Scientist: A proline in one of the target's loops has several binder side chains gathered around it. The target is a TNase-like domain-containing protein from unclassified Theionarchaea, with this sequence: MMRLIVRGIEARRFLKEGETFPEVGIKNNSSVINMEKRNNELCIDFVFNSIYNPSIATIKIDGTLYYQGEDADEILEQWGASRSIPNVHIQNAIIEKGLMEAVILAKELNVVPPIPLPRIKEEEKKKVEEEFYHG

The starting design is a 71-residue minibinder of four helices: MKENFVLILRRIVRRLRRRDEELAREVEEALRMIEKMSDEEFDELFRSQGMNDEFIEFIREMFEIVRGFGN

Computed backbone of the complex, before any changes:
């Protein structure tokens, strides 16, 4: 059993309306910053970041994932020893939530989504994919 | 790696539909185009948008598509 609570959202656009940059670098990060066991459940503090370079925007989502499972002690021990998480469902939940919220927040900030999307270059796409008729 | 990234995006599209239908359609269209790409074309897409190799490796690790490598 697993539940996730977002604790904080920080999203800021630095680029003024009408300004453009010829190249945007996007860095996405996800990390677990703390893990404890309380009341028979694992409390996992996480952070997800999207950073748009140069100084275009930042998006940060942090929260706590609560996990109940028979492998909880093993997960805590492994994370304490090596900072790795041997449970793919925990990792996926953090990434999926963080990335989804970051995509939504990017739209609110009017910046490109922080995922590699093939942007439709309408002229080029039509010429390459469609037949000459109705292109 | 491409297959696992597609799985992540598909789950995100499902959740986005409840919050922003237009954005979900945009991501879904991009997902279909990514599915048609070769692995080399996919890697170029990531680099062309400024996504760093660390994020790509993180995605690979999350879906266990790269095992046995000394990272």
């Amino acid at each position: 059993m697993m539940r996730l609570i977002v604790r904080g959202i920080e999203a800021r656009r630095f680029l003024k309306e009408g300004e453009t940059f010829p190249e945007v670098g996007i860095k996405n990060n996800s990390s677990v910053i703390n893990m404890e066991k309380r009341n028979n459940e694992l409390c996992i503090d996480f952070v997800f970041n999207s950073i748009y370079n140069p100084s275009i925007a930042t998006i940060k989502i942090d929260g706590t994932l609560y996990y109940q499972g028979e492998d909880a002690d093993e997960i805590l021990e492994q994370w304490g020893a090596s900072r790795s998480i041997p449970n793919v469902h925990i990792q996926n939940a953090i990434i999926e939530k963080g990335l989804m919220e970051a995509v939504i927040l990017a739209k609110e900030l009017n910046v490109v989504p922080p995922i590699p999307l093939p942007r439709i270059k309408e002229e080029e796409k039509k010429k390459v994919e469609e037949e000459f008729y109705h292109g | 790696m491409k297959e696992n990234f597609v799985l992540i995006l598909r789950r995100i599209v499902r959740r986005l539909r409840r919050r922003d239908e237009e954005l979900a359609r945009e991501v879904e269209e991009a997902l279909r185009m990514i599915e048609k790409m070769s692995d080399e074309e996919f890697d170029e897409l990531f680099r062309s948008q400024g996504m760093n190799d660390e994020f790509i490796e993180f995605i690979r690790e999350m879906f266990e598509i790269v095992r046995g490598f000394g990272n």

Colleague: That proline is the target's Pro116. The binder also lies along a target helix bearing Met100, Ile104 and Lys107. However reasonable they look, all the structures and binding effects here are computed, not measured.

Scientist: What does R19H do in the binder's first helix?

Colleague: The mutant is less likely to bind, by the model. Arg19 forms a salt bridge with the target's Glu101 and rests on Ile104, despite the like charge of Lys97 nearby. The mutant cannot be placed reliably, but shorter, mostly neutral histidine would probably lose that bridge.

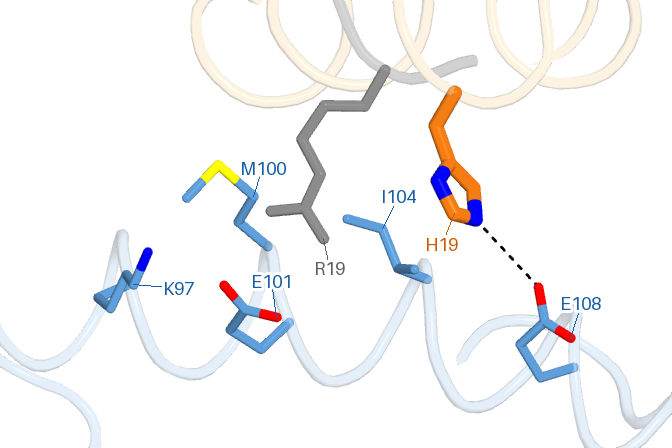
R19H, with the old side chain gray, the new one orange and target residues, including Lys97, Glu101 and Ile104, blue. In every panel, a dashed line is a polar contact in that particular model; the text counts only contacts that most of the models share.

Scientist: And Q49M, in the third helix?

Colleague: Predicted binding is about as likely as before, so the parent sequence stays. Gln49 touches the target's Pro116 and hydrogen-bonds to the Leu117 backbone. Methionine trades that bond for contact with target Ile26 and Ile115, while the binder shifts and its Ala30 and Ile34 leave the target's Pro118. Gains and losses may cancel.

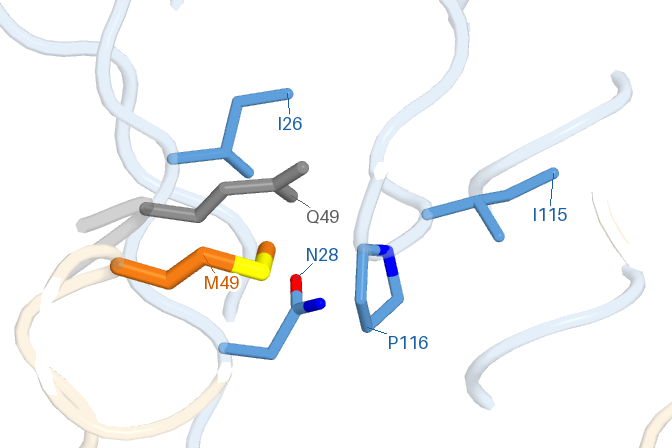
Q49M near target Ile26, Ile115 and Pro116, with the old binder laid onto the new pose.

Scientist: What about L23D, in the second helix?

Colleague: The model makes it less likely to bind. Leu23 sits against the target's Val103, Ile104 and Lys107. No dependable structure emerges with aspartate, whose short, charged side chain presumably suits that largely nonpolar patch poorly.

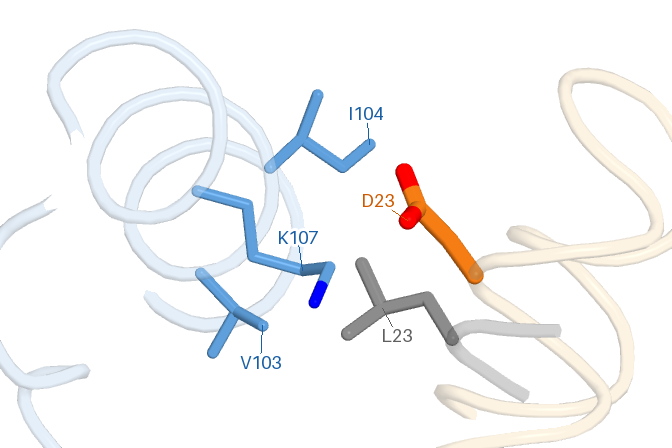
L23D beside target Val103, Ile104 and Lys107.

Scientist: How does F5Y fare, in the first helix?

Colleague: It is more likely to bind, by the model, and becomes the parent sequence. Tyrosine keeps phenylalanine's contact with the target's Pro116 and adds a hydrogen bond to its backbone, a plausible source of the gain. The binder also shifts, bringing its Leu9 onto target Leu117, its Phe55 onto Leu99 and its Asn52 into a hydrogen bond with the Asn28 backbone, while its Met62 leaves Ile95.

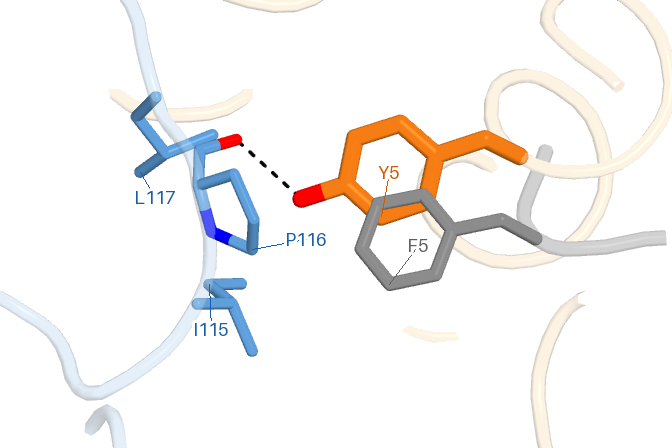
F5Y beside target Ile115, Pro116 and Leu117.

Scientist: And L9E, one turn along?

Colleague: Binding is far less likely in the prediction. Leu9 meets the target's Leu117, and the mutant has no trustworthy placement. Burying a carboxylate against leucine would probably cost hydration without supplying a charged partner.

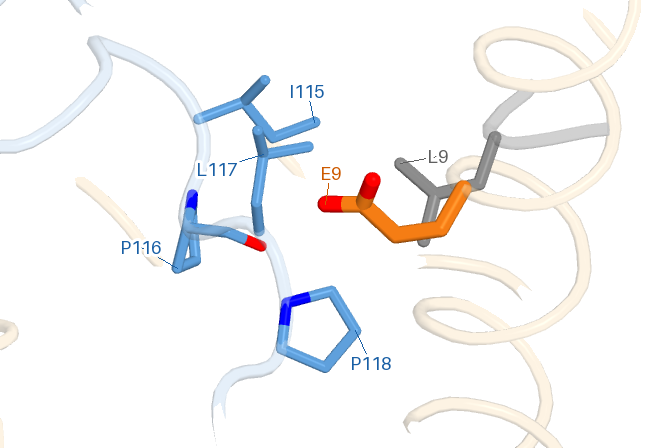
L9E near target Pro116, Leu117 and Pro118.

Scientist: What happens with D20R, in the loop after that helix?

Colleague: This mutant is far less likely to bind, by the model. Asp20 makes a salt bridge with the target's Lys107. The mutant's arrangement is uncertain, but reversing the charge could turn attraction into repulsion.

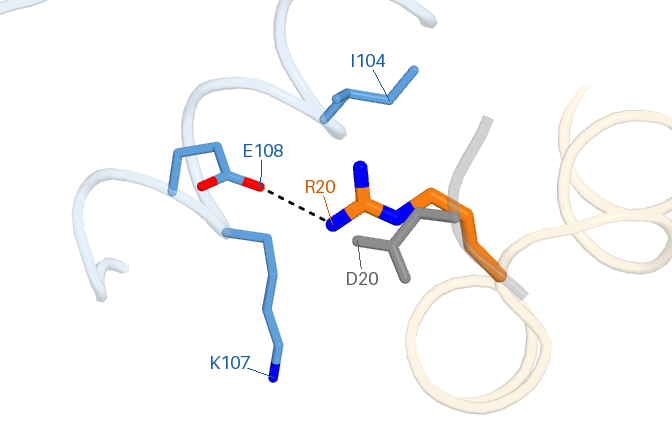
D20R near target Ile104, Lys107 and Glu108.

Scientist: What about E61L, in the fourth helix?

Colleague: The computed chance of binding is essentially unchanged, and the substitution is not kept. Glu61 only grazes the target's Gln91, and leucine finds no lasting partner, so little seems at stake.

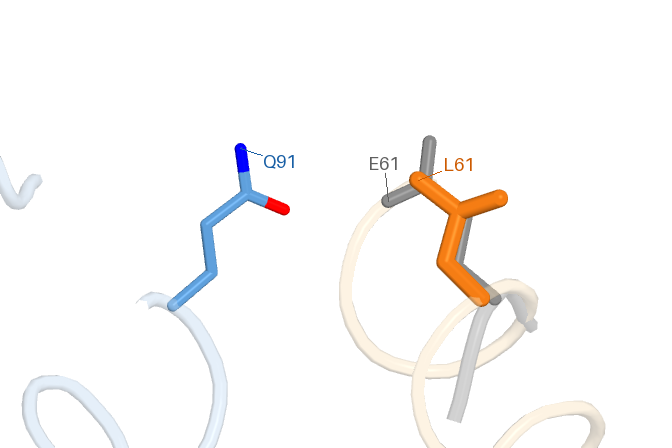
E61L near target Gln91.

Scientist: And M37R, between the second and third helices?

Colleague: It comes out less likely to bind in the model. Met37 lies on the target's Pro118, whereas arginine pairs with Glu124. The binder shifts, gaining other contacts but lifting its Ala30 off target Leu117 and Pro118. The new interactions apparently fail to repay the lost packing.

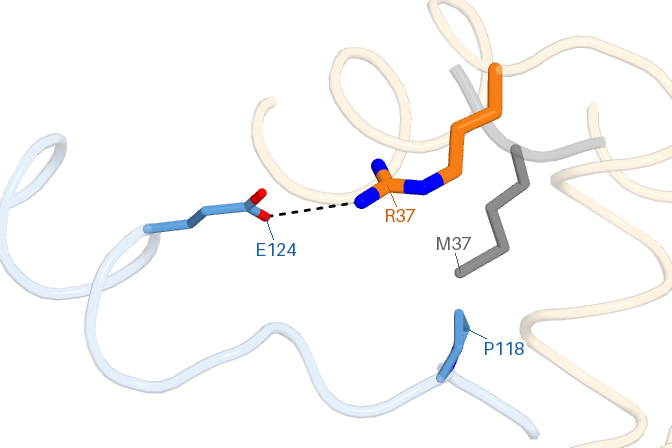
M37R with target Pro118 and Glu124.

Scientist: What does L23K do?

Colleague: By the model, it is far less likely to bind, and no clear binding geometry emerges. Lysine probably spoils leucine's fit against the target's Val103 and Ile104 while bringing a positive charge near Lys107.

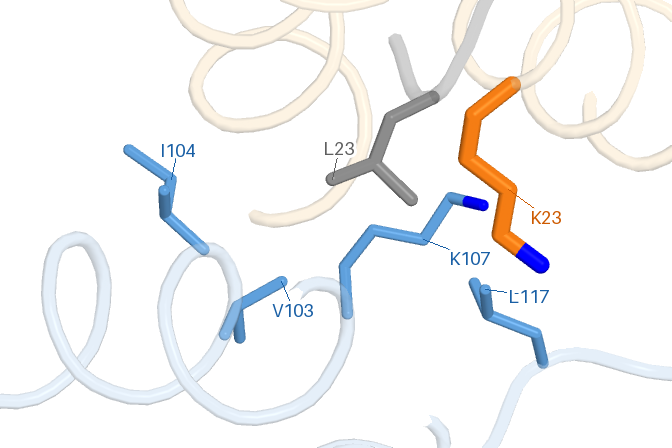
L23K among target Val103, Ile104, Lys107 and Leu117.

Scientist: And F46Y, in the third helix?

Colleague: That mutant is predicted to be less likely to bind. Both rings rest on the target's Pro116, so the contacts do not explain the difference.

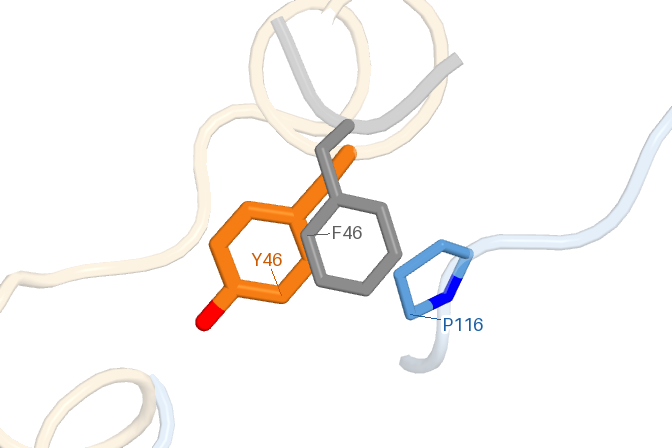
F46Y beside target Pro116.

Scientist: What about L45W, next door?

Colleague: The model finds it more likely to bind, so it joins F5Y in the parent sequence. Like leucine, tryptophan spans the target's Pro116, Leu117 and Pro118, and its broad ring may cover them more fully. Binder Val27 also gains contact with target Leu117, although binder Gln49 loses its hydrogen bond and Met51 leaves target Ile115.

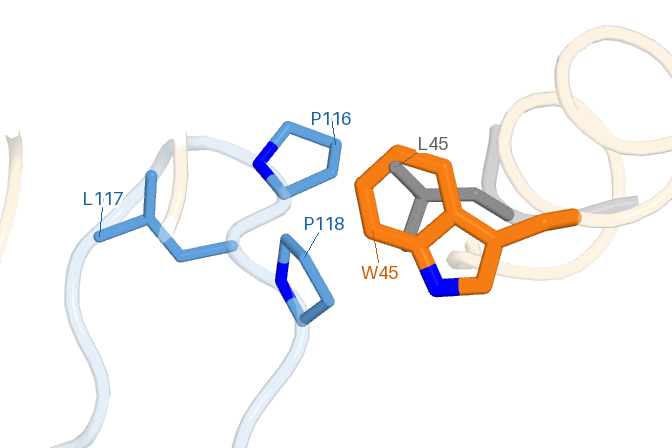
L45W with target Pro116, Leu117 and Pro118.

Scientist: How does Q49K fare on that background?

Colleague: It is less likely to bind, by the model. Glutamine and lysine both touch the target's Pro116, so the contacts give no clear cause. A full charge may be unwelcome beside that nonpolar ring, given that uncharged methionine is tolerated in the starting design.

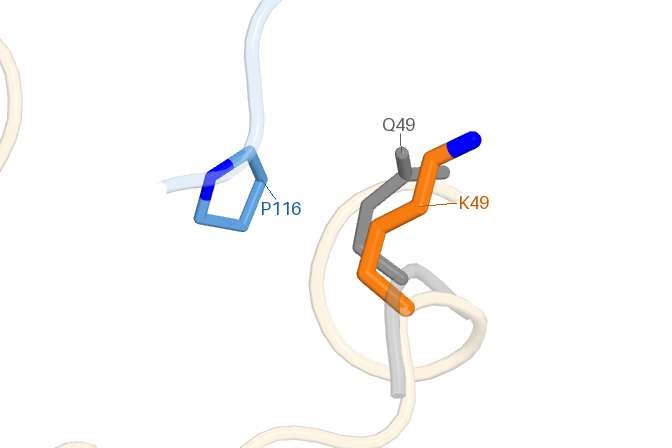
Q49K beside target Pro116.

Scientist: And I8Y, back in the first helix?

Colleague: This mutant is far more likely to bind, by the model, and becomes the parent sequence. Ile8 scarcely reaches the target's Leu99, whereas tyrosine settles against Ile115, plausibly filling unused space. Elsewhere, binder Glu54 gains contact with target Asn29 and hydrogen bonds to Ser30, while backbone bonds to target Ile26 and binder Phe55's contact with target Asn28 disappear. The effect may therefore extend beyond the ring itself.

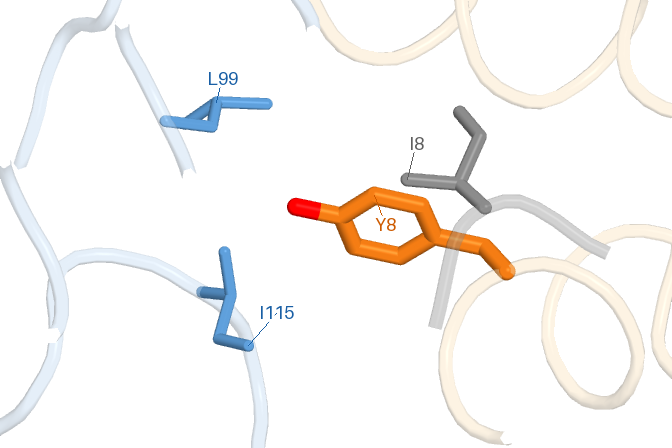
I8Y with target Leu99 and Ile115.

Scientist: What does I12M do, a turn further on?

Colleague: The model rates it about equally likely to bind, so Ile12 stays. Methionine retains the contact with the target's Met100 and also reaches Val103 and Ile115. Perhaps the cost of ordering a flexible side chain offsets the extra packing.

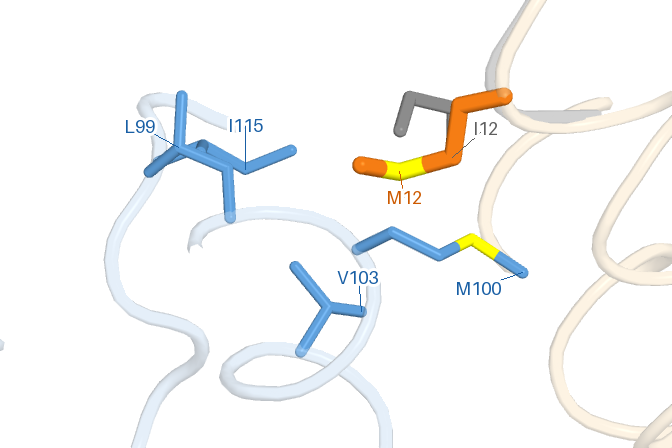
I12M near target Met100, Val103 and Ile115.

Scientist: And M33D, in the second helix?

Colleague: Predicted binding becomes less likely. Met33 lies along the target's Pro118, Arg119 and Ile120, but aspartate reaches only Pro118. It seems too short and polar to cover that stretch.

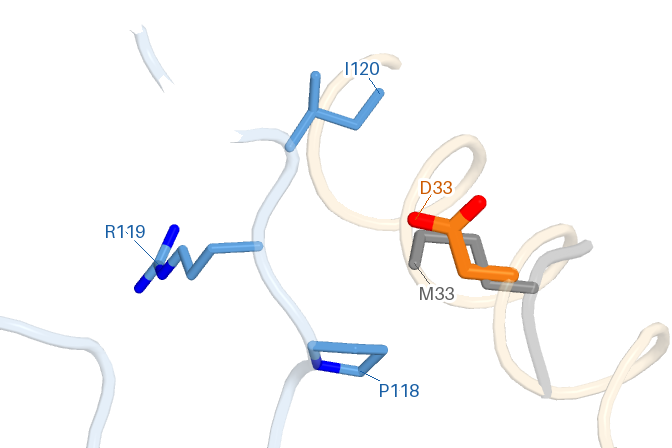
M33D beside target Pro118, Arg119 and Ile120.

Scientist: What about L23M?

Colleague: It is far less likely to bind, by the model. Methionine keeps the target's Lys107 and reaches Pro113, but gives up Val103 and Ile104. Together with the aspartate and lysine mutants, this suggests that leucine's branched shape matters as well as its nonpolar character.

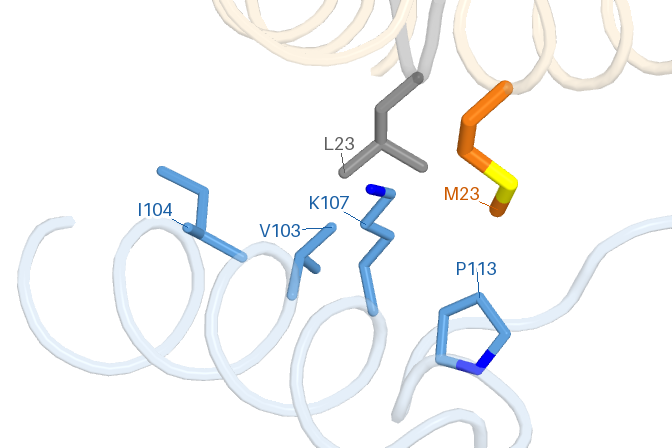
L23M with target Val103, Ile104, Lys107 and Pro113.

Scientist: And E61Q, in the fourth helix?

Colleague: The modelled likelihood of binding hardly moves, so Glu61 stays. Glutamate only brushes the target's Val88 and Asn92, while glutamine hydrogen-bonds to Asn92. At the edge of the interface, such a bond may be worth little more than one to water.

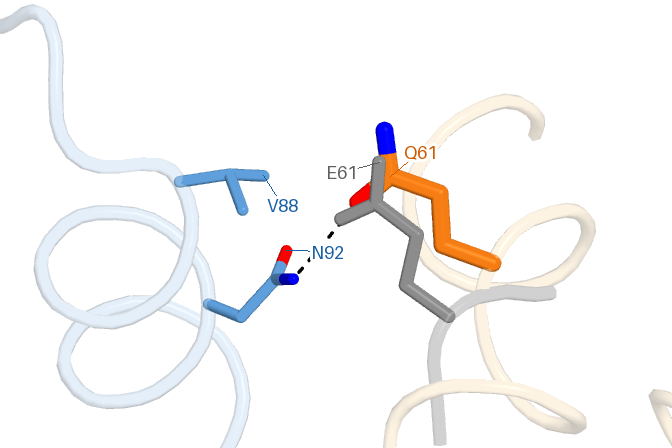
E61Q near target Val88 and Asn92.

Scientist: How does D20R behave in the current parent sequence?

Colleague: The model again makes it far less likely to bind. Here arginine touches the target's Ile104 and pairs with Glu108. However, the bridges from binder Asp20 and Glu22 to target Lys107 are gone, and binder Arg19 comes off Ile104. Binder Glu26 picks up Lys107, apparently without making good the loss.

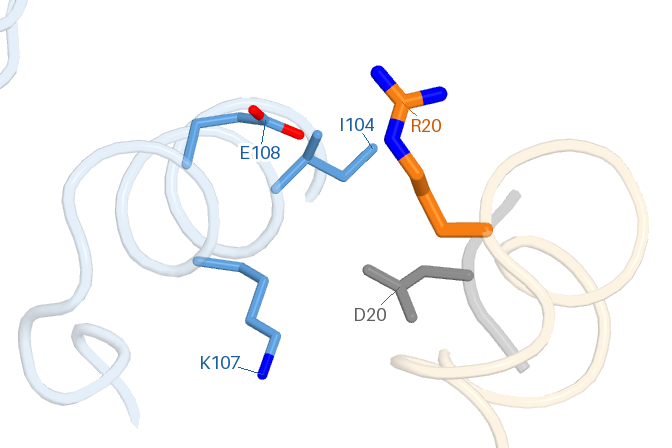
D20R with target Ile104, Lys107 and Glu108.

Scientist: Which design ranks highest overall?

Colleague: The one carrying F5Y, I8Y and L45W. By the model, it is far more likely to bind than the starting design, and its interface is confidently predicted. Its sequence is: MKENYVLYLRRIVRRLRRRDEELAREVEEALRMIEKMSDEEFDEWFRSQGMNDEFIEFIREMFEIVRGFGN

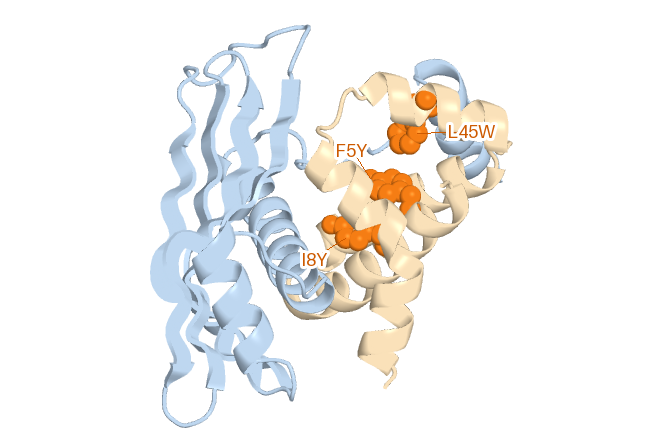
The whole final complex, with the target pale blue, the binder pale orange and the side chains from F5Y, I8Y and L45W as orange spheres.

Scientist: So what does this target want from a binder?

Colleague: The predictions favor aromatic and nonpolar cover for the target loop from Ile115 to Ile120. That means binder Tyr8 against Ile115, Tyr5 hydrogen-bonded to the Pro116 backbone, Phe46 on that proline and Trp45 across Pro116 to Pro118, supported by binder Leu9, Met33 and Met37. Along the target helix, they favor binder Leu23 on Val103 and Ile104, acidic Asp20 opposite Lys107 and basic Arg19 opposite Glu101.

They count against the charged substitutions tried at binder positions 9, 23, 33, 37 and 49, arginine at 20, and even the milder changes to histidine at 19, methionine at 23 and tyrosine at 46. Extra contacts from positions 12 and 61 bring no clear predicted gain.